Target, a DUF4136 domain-containing protein from Flavobacteriaceae: MKTLKSIFALVSLICLVSCSSSKQTTVLDDDYKLTTVEYQAEDNSIEDLLNSYSDKSKFKKGQSLKESTFIQERERIAKLIRENKDPNFSIDQVSFEVDTTSTKNKFSVTAVVKE

Starting binder, a 126-residue nanobody: EVQLQASGGGLVQAGGSLRLSCAASGRDFSSAVMAWFRQAPGKEREFVTAINLEFGIISYTDSVKGRFTISRDNAKNTVYLEMNSLKPEDTAVYYCATTERSILILSNIKSPADYWGQGTQVTVSS

Backbone model:
């Protein structure tokens, strides 16, 4: 038994926790403001449905980057598709492409529905 | 123990397509960020794309936007990279990677992942 190796392993774990809590992506969360939201789907009828209800989007122009908005919008899209097109639609078929490179301190979102 | 198995590389002509897979095991990945990086000979490893599996948030490096698509199969703990319109400049060893950290978007090549898979070679001939 190597108590020194066990102590070193615990120190390494503590360092990993500290590195995780540093929130390497928090720079993207600070002052990034939403510019645009777009909707895409391979199925044109689903894309048309999403565009028809874009005014109900949980995303607000100028908002900050927030986890809760993505959760709510994903649920909204899934519910909309289940009620209108496919009762078996999986929420996992909804994803969001986020672009933070086009304008300083801005982000844009494309909601993408697959199959 | 976390294991990442990347596969699907190969030789393809310019303009062609390949699909890479990264199967993950050893923990619950429902809230993980899964990413693809690549390294060409003599160059630094660079970020290609990532997906936050909890929220379905995706980012791409500019050079692959519109040509590469990341996707997932949560039932199989697998992410895919569909690579279309391949160019000789895409030739590299492709690595899948993940992090334990709670990260909304991983789009910075300065933010190394905690776990790395073995690379899979992609070669695009002109």
């Amino acid at each position: 038994m190597k108590t020194l190796k066990s102590i070193f392993a615990l120190v390494s774990l503590i360092c990993l926790v500290s590195c995780s809590s540093s929130k390497q992506t928090t720079v993207l969360d600070d002052d990034y403001k939403l510019t645009t939201v777009e909707y895409q789907a391979e199925d044109n009828s689903i894309e048309d449905l999403l565009n028809s209800y874009s005014d109900k989007s949980k995303f607000k122009k100028g908002q900050s980057l927030k986890e809760s908005t993505f959760i709510q919008e994903r649920e909204r899209i899934a519910k909309l598709i289940r009620e209108n097109k496919d009762p078996n639609f999986s929420i996992d078929q909804v994803s969001f492409e986020v672009d933070t490179t086009s304008t300083k301190n801005k982000f844009s979102v494309t909601a993408v529905v697959k199959e | 123990e976390v294991q990442l198995q990347a596969s699907g590389g190969g030789l393809v002509q310019a303009g062609g397509s390949l699909r890479l897979s990264c199967a993950a095991s050893g923990r619950d990945f429902s809230s993980a960020v899964m990413a693809w990086f690549r390294q060409a000979p003599g160059k630094e490893r660079e970020f290609v794309t990532a997906i936050n599996l909890e929220f379905g948030i995706i980012s791409y490096t500019d050079s692959v936007k519109g040509r590469f698509t990341i996707s997932r199969d949560n039932a199989k703990n697998t992410v895919y990279l569909e690579m279309n319109s391949l160019k000789p400049e895409d030739t590299a060893v492709y690595y899948c990677a993940t992090t334990e950290r709670s990260i909304l978007i991983l789009s910075n090549i300065k933010s190394p992942a905690d776990y790395w898979g073995q690379g899979t070679q992609v070669t695009v001939s002109s």

The site combines a target helix carrying E67, F70, I71 and R74 with a strand running from V94 to D99. The binder's CDR2 loop pairs with that strand through backbone hydrogen bonds, while its CDR3 loop rests against target L65, E67 and V98. Numbering is sequential along each chain and follows no antibody scheme.

All structures and effects here come from a structural model, so they are plausible predictions that no experiment has checked. Each step makes replacements in the parent, the best binder so far.

Q: What do E54R and G56N do together in CDR2?

A: They are expected to enhance affinity greatly, and both are carried forward. Binder R54 keeps a backbone hydrogen bond to target R74 and adds a salt bridge to target E67, which glutamate cannot make. Binder N56 preserves the backbone pairing with target F96, while its side chain meets S95 and hydrogen-bonds to the backbone of D92. This step cannot divide the credit between them.

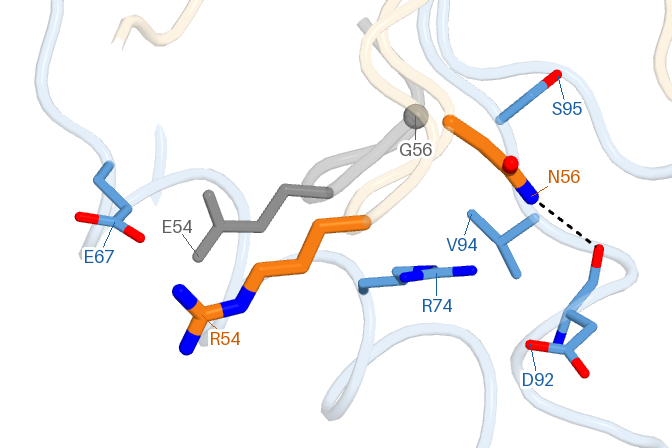
E54R and G56N, with old side chains gray, new ones orange, and target E67, R74, D92, V94 and S95 blue. Dashes in these pictures mark polar contacts in a single prediction; the description keeps to bonds found in a majority of the models.

Q: How do L104F and D114N fare in CDR3?

A: The variant is expected to be a much weaker binder, so the parent stays. Binder L104 nestles against target L65, E67 and F70, whereas F104 finds no lasting contact, perhaps because the rigid ring fits poorly. Binder D114 only grazes the target, but its replacement could also contribute.

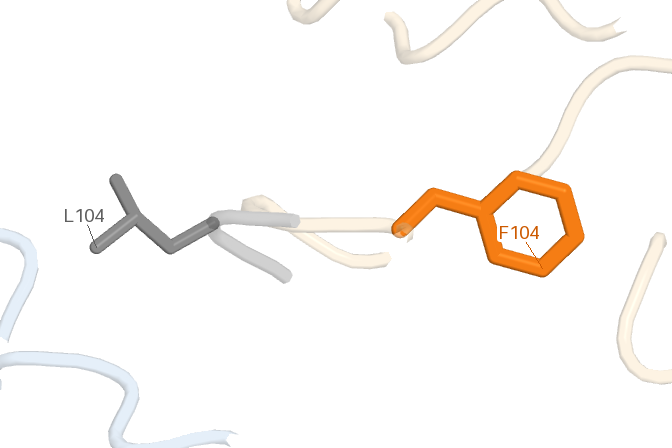
L104F, with the parent overlaid on the new pose.

Q: What follows from I57T in CDR2?

A: It is expected to reduce affinity sharply and is dropped. Binder I57 sits against the hydrophobic target residues F70, F96 and V98. With the smaller, polar threonine, the binder cannot be placed reliably, which suggests that this nonpolar contact anchors the loop.

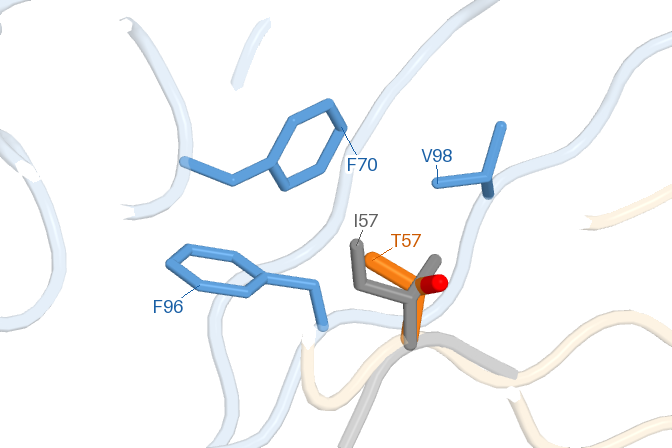
I57T laid onto the parent's pose, beside target F70, F96 and V98.

Q: What about I109V in CDR3?

A: Affinity is expected to stay about the same, and the parent remains. Neither side chain holds a steady contact with the target, so losing one carbon here probably costs little.

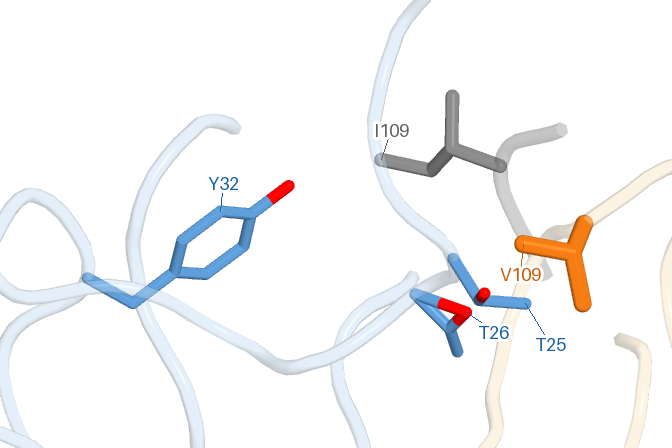
I109V with target T25, T26 and Y32.

Q: How does F55V affect CDR2?

A: This design is expected to be a stronger binder and becomes the parent. Valine touches target E67 and I71 just as phenylalanine does, but the pose shifts and binder N56 gains contact with target R74. A smaller side chain may let the loop settle better against the helix.

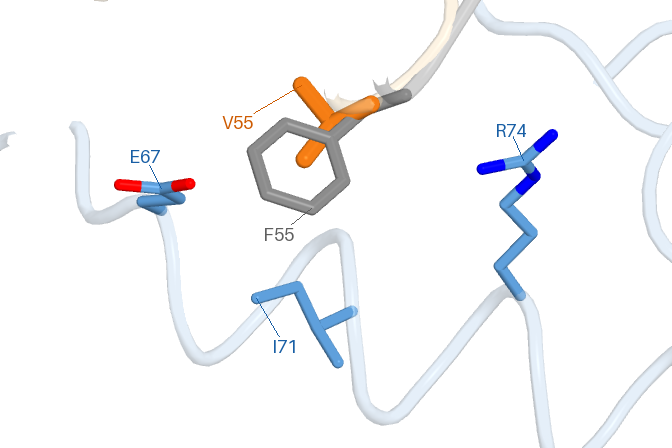
F55V with target E67, I71 and R74.

Q: What does S102Y do in CDR3?

A: It is expected to enhance affinity and joins the parent. Binder S102 only brushes target T25, while tyrosine both lies against target E67 and hydrogen-bonds to it. A long ring tipped with a hydroxyl seems to suit this glutamate, enough to outweigh binder L104 losing contact with target F70.

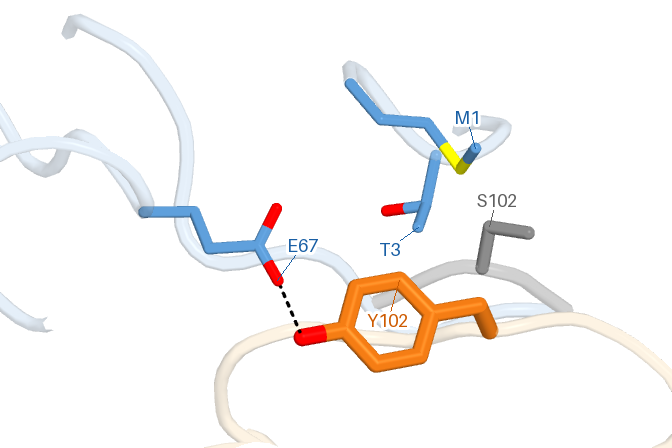
S102Y with target M1, T3 and E67, the parent overlaid on the new pose.

Q: What happens with Y102P and S111R, both in CDR3?

A: The pair is expected to reduce affinity and is not kept. Proline trades the tyrosine's contacts with target E67 for backbone hydrogen bonding to target T26, apparently a poor exchange. Binder position 111 has no stable contact before or after, though its effect cannot be separated.

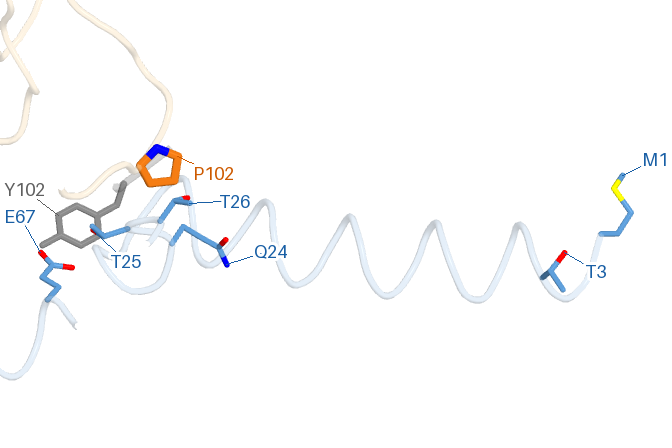
Y102P with target residues including T25, T26 and E67.

Q: And if Y102P comes with its neighbour R101L?

A: The result is expected to be a weaker binder, leaving the parent in place. Neither new residue engages the target steadily, and the tyrosine's hold on target E67 is gone. That loss is common to both proline variants, making it a likely cause.

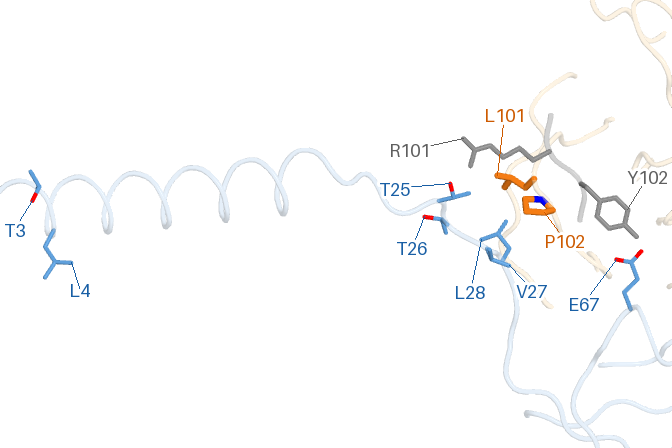
R101L and Y102P with target residues including T25, T26 and E67.

Q: How does R54K in CDR2 compare?

A: No real change in affinity is expected, so R54 stays. Lysine retains the salt bridge to target E67 and makes a backbone hydrogen bond to target R74. Either long, positive side chain appears to serve.

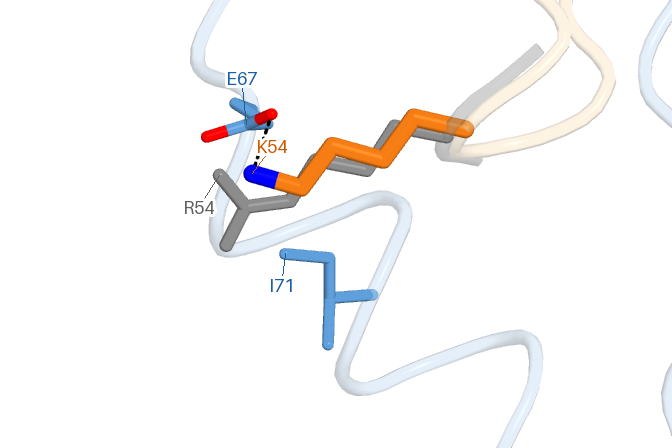
R54K with target E67 and I71.

Q: What is the effect of R101Q in CDR3?

A: The variant is expected to bind about as well as the parent, which is retained. Binder R101 has no persistent target contact in this parent, and neither does glutamine, so the charge seems dispensable.

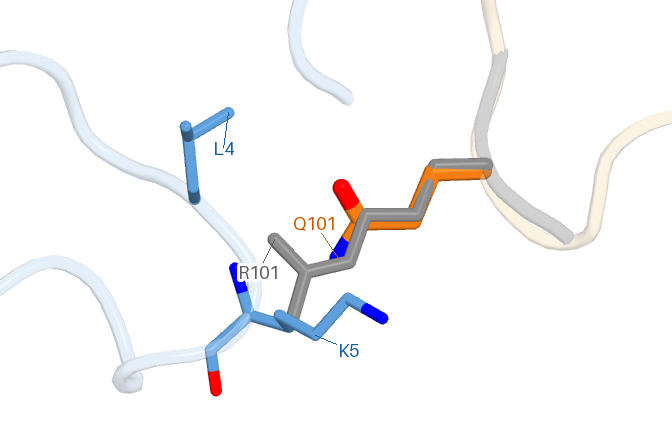
R101Q with target L4 and K5, the parent overlaid on the new pose.

Q: How does L104Y fare in CDR3?

A: It is expected to reduce affinity and is set aside. Leucine lies against target E67, whereas tyrosine moves to target V27 and hydrogen-bonds to D29. Meanwhile binder Y102 loses its hydrogen bond to target E67, and binder I105 leaves target L65 and V98. The new contacts seem not to repay this disruption.

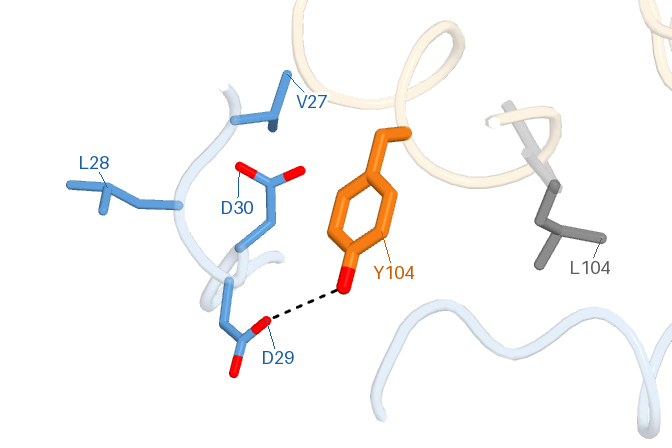
L104Y with target V27, L28, D29 and D30, the parent overlaid on the new pose.

Q: What does S59A do in CDR2?

A: It is expected to leave affinity essentially unchanged and is not adopted. Serine and alanine both only skim target V98, so the hydroxyl probably contributes little.

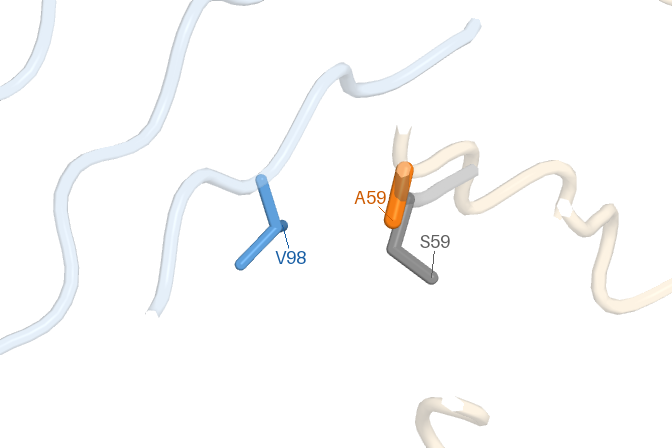
S59A with target V98.

Q: What comes of R101N with D114T in CDR3?

A: This variant is expected to be a far weaker binder and is discarded. Neither position contacts the target steadily before or after, so their own contacts do not explain the result. The effect may be indirect, through loop shape: the pose shifts and binder Y102 loses both interactions with target E67, although other contacts form.

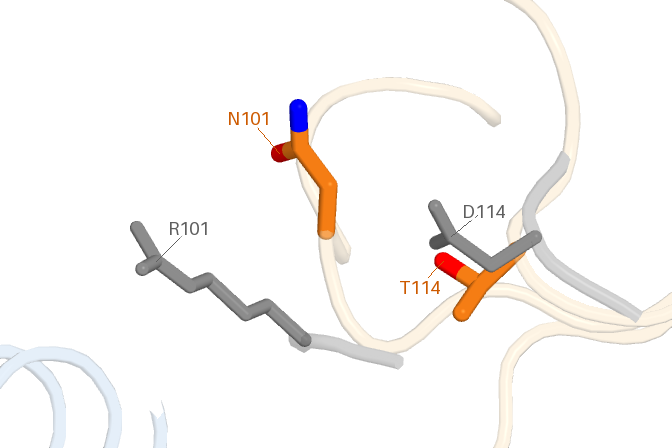
R101N and D114T, with the parent overlaid on the new pose.

Q: What if N56G restores the starting residue in CDR2?

A: The reversal is expected to reduce affinity, so N56 stays. Glycine keeps the backbone pairing with target F96 but gives up contact with R74 and S95 and hydrogen bonds to the backbones of D92 and V94. This single replacement isolates the asparagine's contribution.

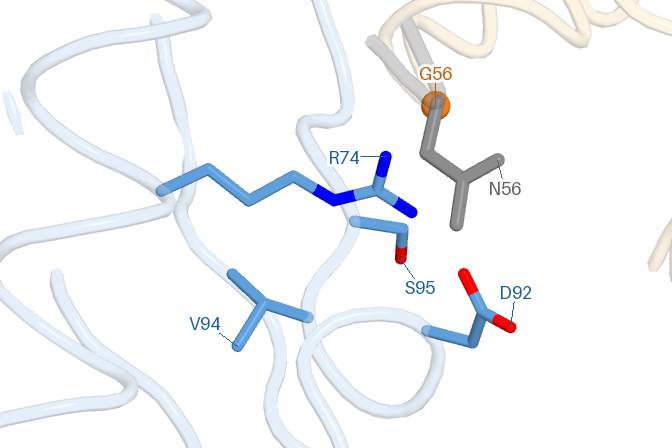
N56G with target R74, D92, V94 and S95.

Q: How do S59Y in CDR2 and R101I in CDR3 act together?

A: The design is expected to be a weaker binder, and the parent stands. Binder Y59 now presses on target V98, but binder I105 loses both V98 and L65, so the tyrosine may displace a more useful contact. Binder position 101 remains without a steady partner.

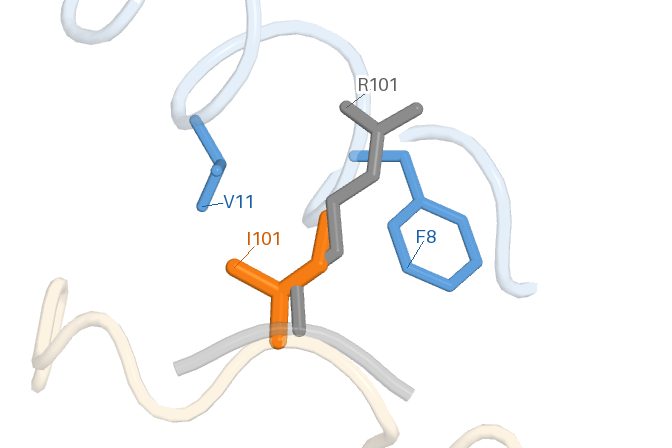
R101I with target F8 and V11.

Q: What about S107Q and K110Q in CDR3?

A: Affinity is expected to hold level, and neither is kept. Binder S107 only brushes target L28, while Q107 hydrogen-bonds to target T100. Binder position 110 makes no lasting contact either way. The new bond may merely replace one to water.

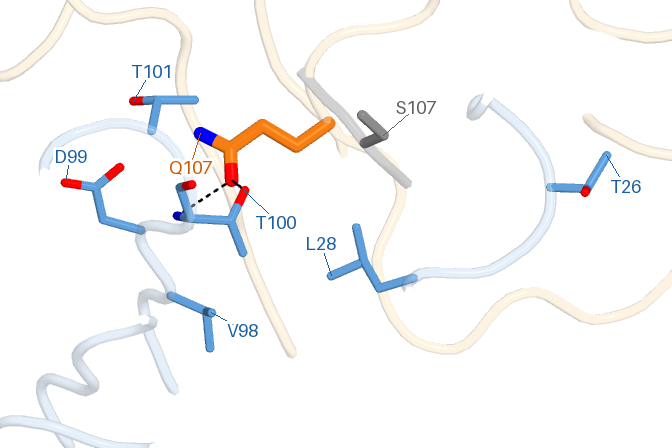
S107Q with target residues including L28, T100 and T101.

Q: What does S107Y do at that position?

A: The variant is expected to be a comparable binder, so the parent remains. Tyrosine rests on target T100 and T101, and binder D62 also gains packing against T101. Extra contact with this target loop seems to bring little.

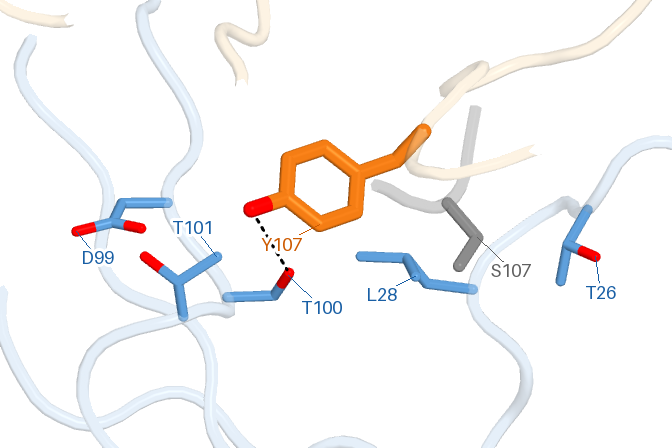
S107Y with target T26, L28, D99, T100 and T101.

Q: How do I57L and I58L fare in CDR2?

A: Together they are expected to reduce affinity and are not carried forward. Binder L57 keeps target F70 and V98 but loses F96. Binder L58 preserves the backbone pairing and adds contact with target E97, while binder Y102 stops packing against target E67. Side-chain shape probably matters as well as hydrophobicity, though neither replacement is tested alone.

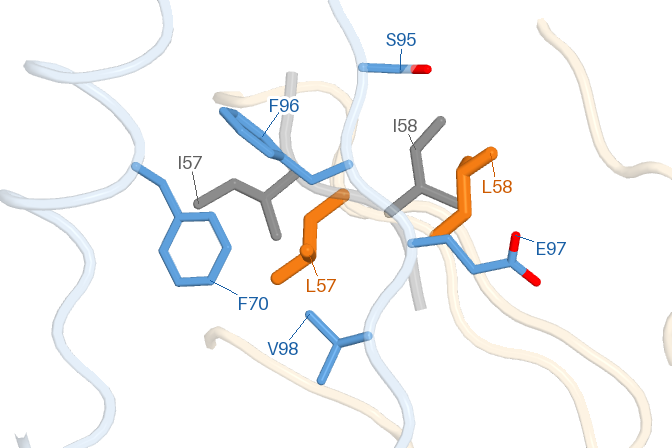
I57L and I58L with target F70, S95, F96, E97 and V98.

The best design overall carries E54R, F55V, G56N and S102Y, and is expected to be a much stronger binder than the starting nanobody.

Its sequence: EVQLQASGGGLVQAGGSLRLSCAASGRDFSSAVMAWFRQAPGKEREFVTAINLRVNIISYTDSVKGRFTISRDNAKNTVYLEMNSLKPEDTAVYYCATTERYILILSNIKSPADYWGQGTQVTVSS

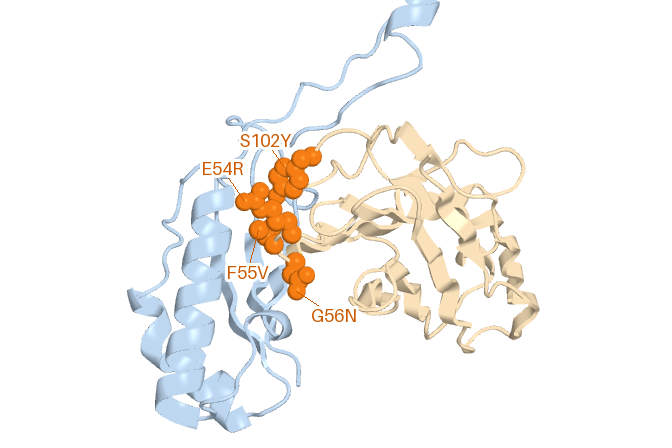
The final complex, with the target pale blue, the binder pale orange and the side chains that differ from the start as orange spheres.

Against this target, the predictions favor a CDR2 whose backbone at positions 56 and 58 pairs with target F96 and V98. Asparagine at binder position 56 adds hydrogen bonds to the target backbone, and isoleucine at 57 fits against target F70, F96 and V98. Facing the helix, they favor a compact valine at binder position 55, with arginine or lysine at 54 and tyrosine at 102 engaging target E67. Binder L104 also rests on E67, and binder I105 covers target L65 and V98. From the binder's framework, Y60, K65 and D62 meet target E97, D99 and T101, respectively, though no step tests them.

In the binder, the predictions disfavor glycine at 56, threonine at 57 and tyrosine at 104. Phenylalanine at 104, proline at 102, tyrosine at 59, leucines at 57 and 58, and replacements of D114 are also suspect, but appear only in paired changes. Added contacts near target T100 bring no predicted gain, and designs that loosen the hold of binder Y102 or I105 are expected to bind more weakly.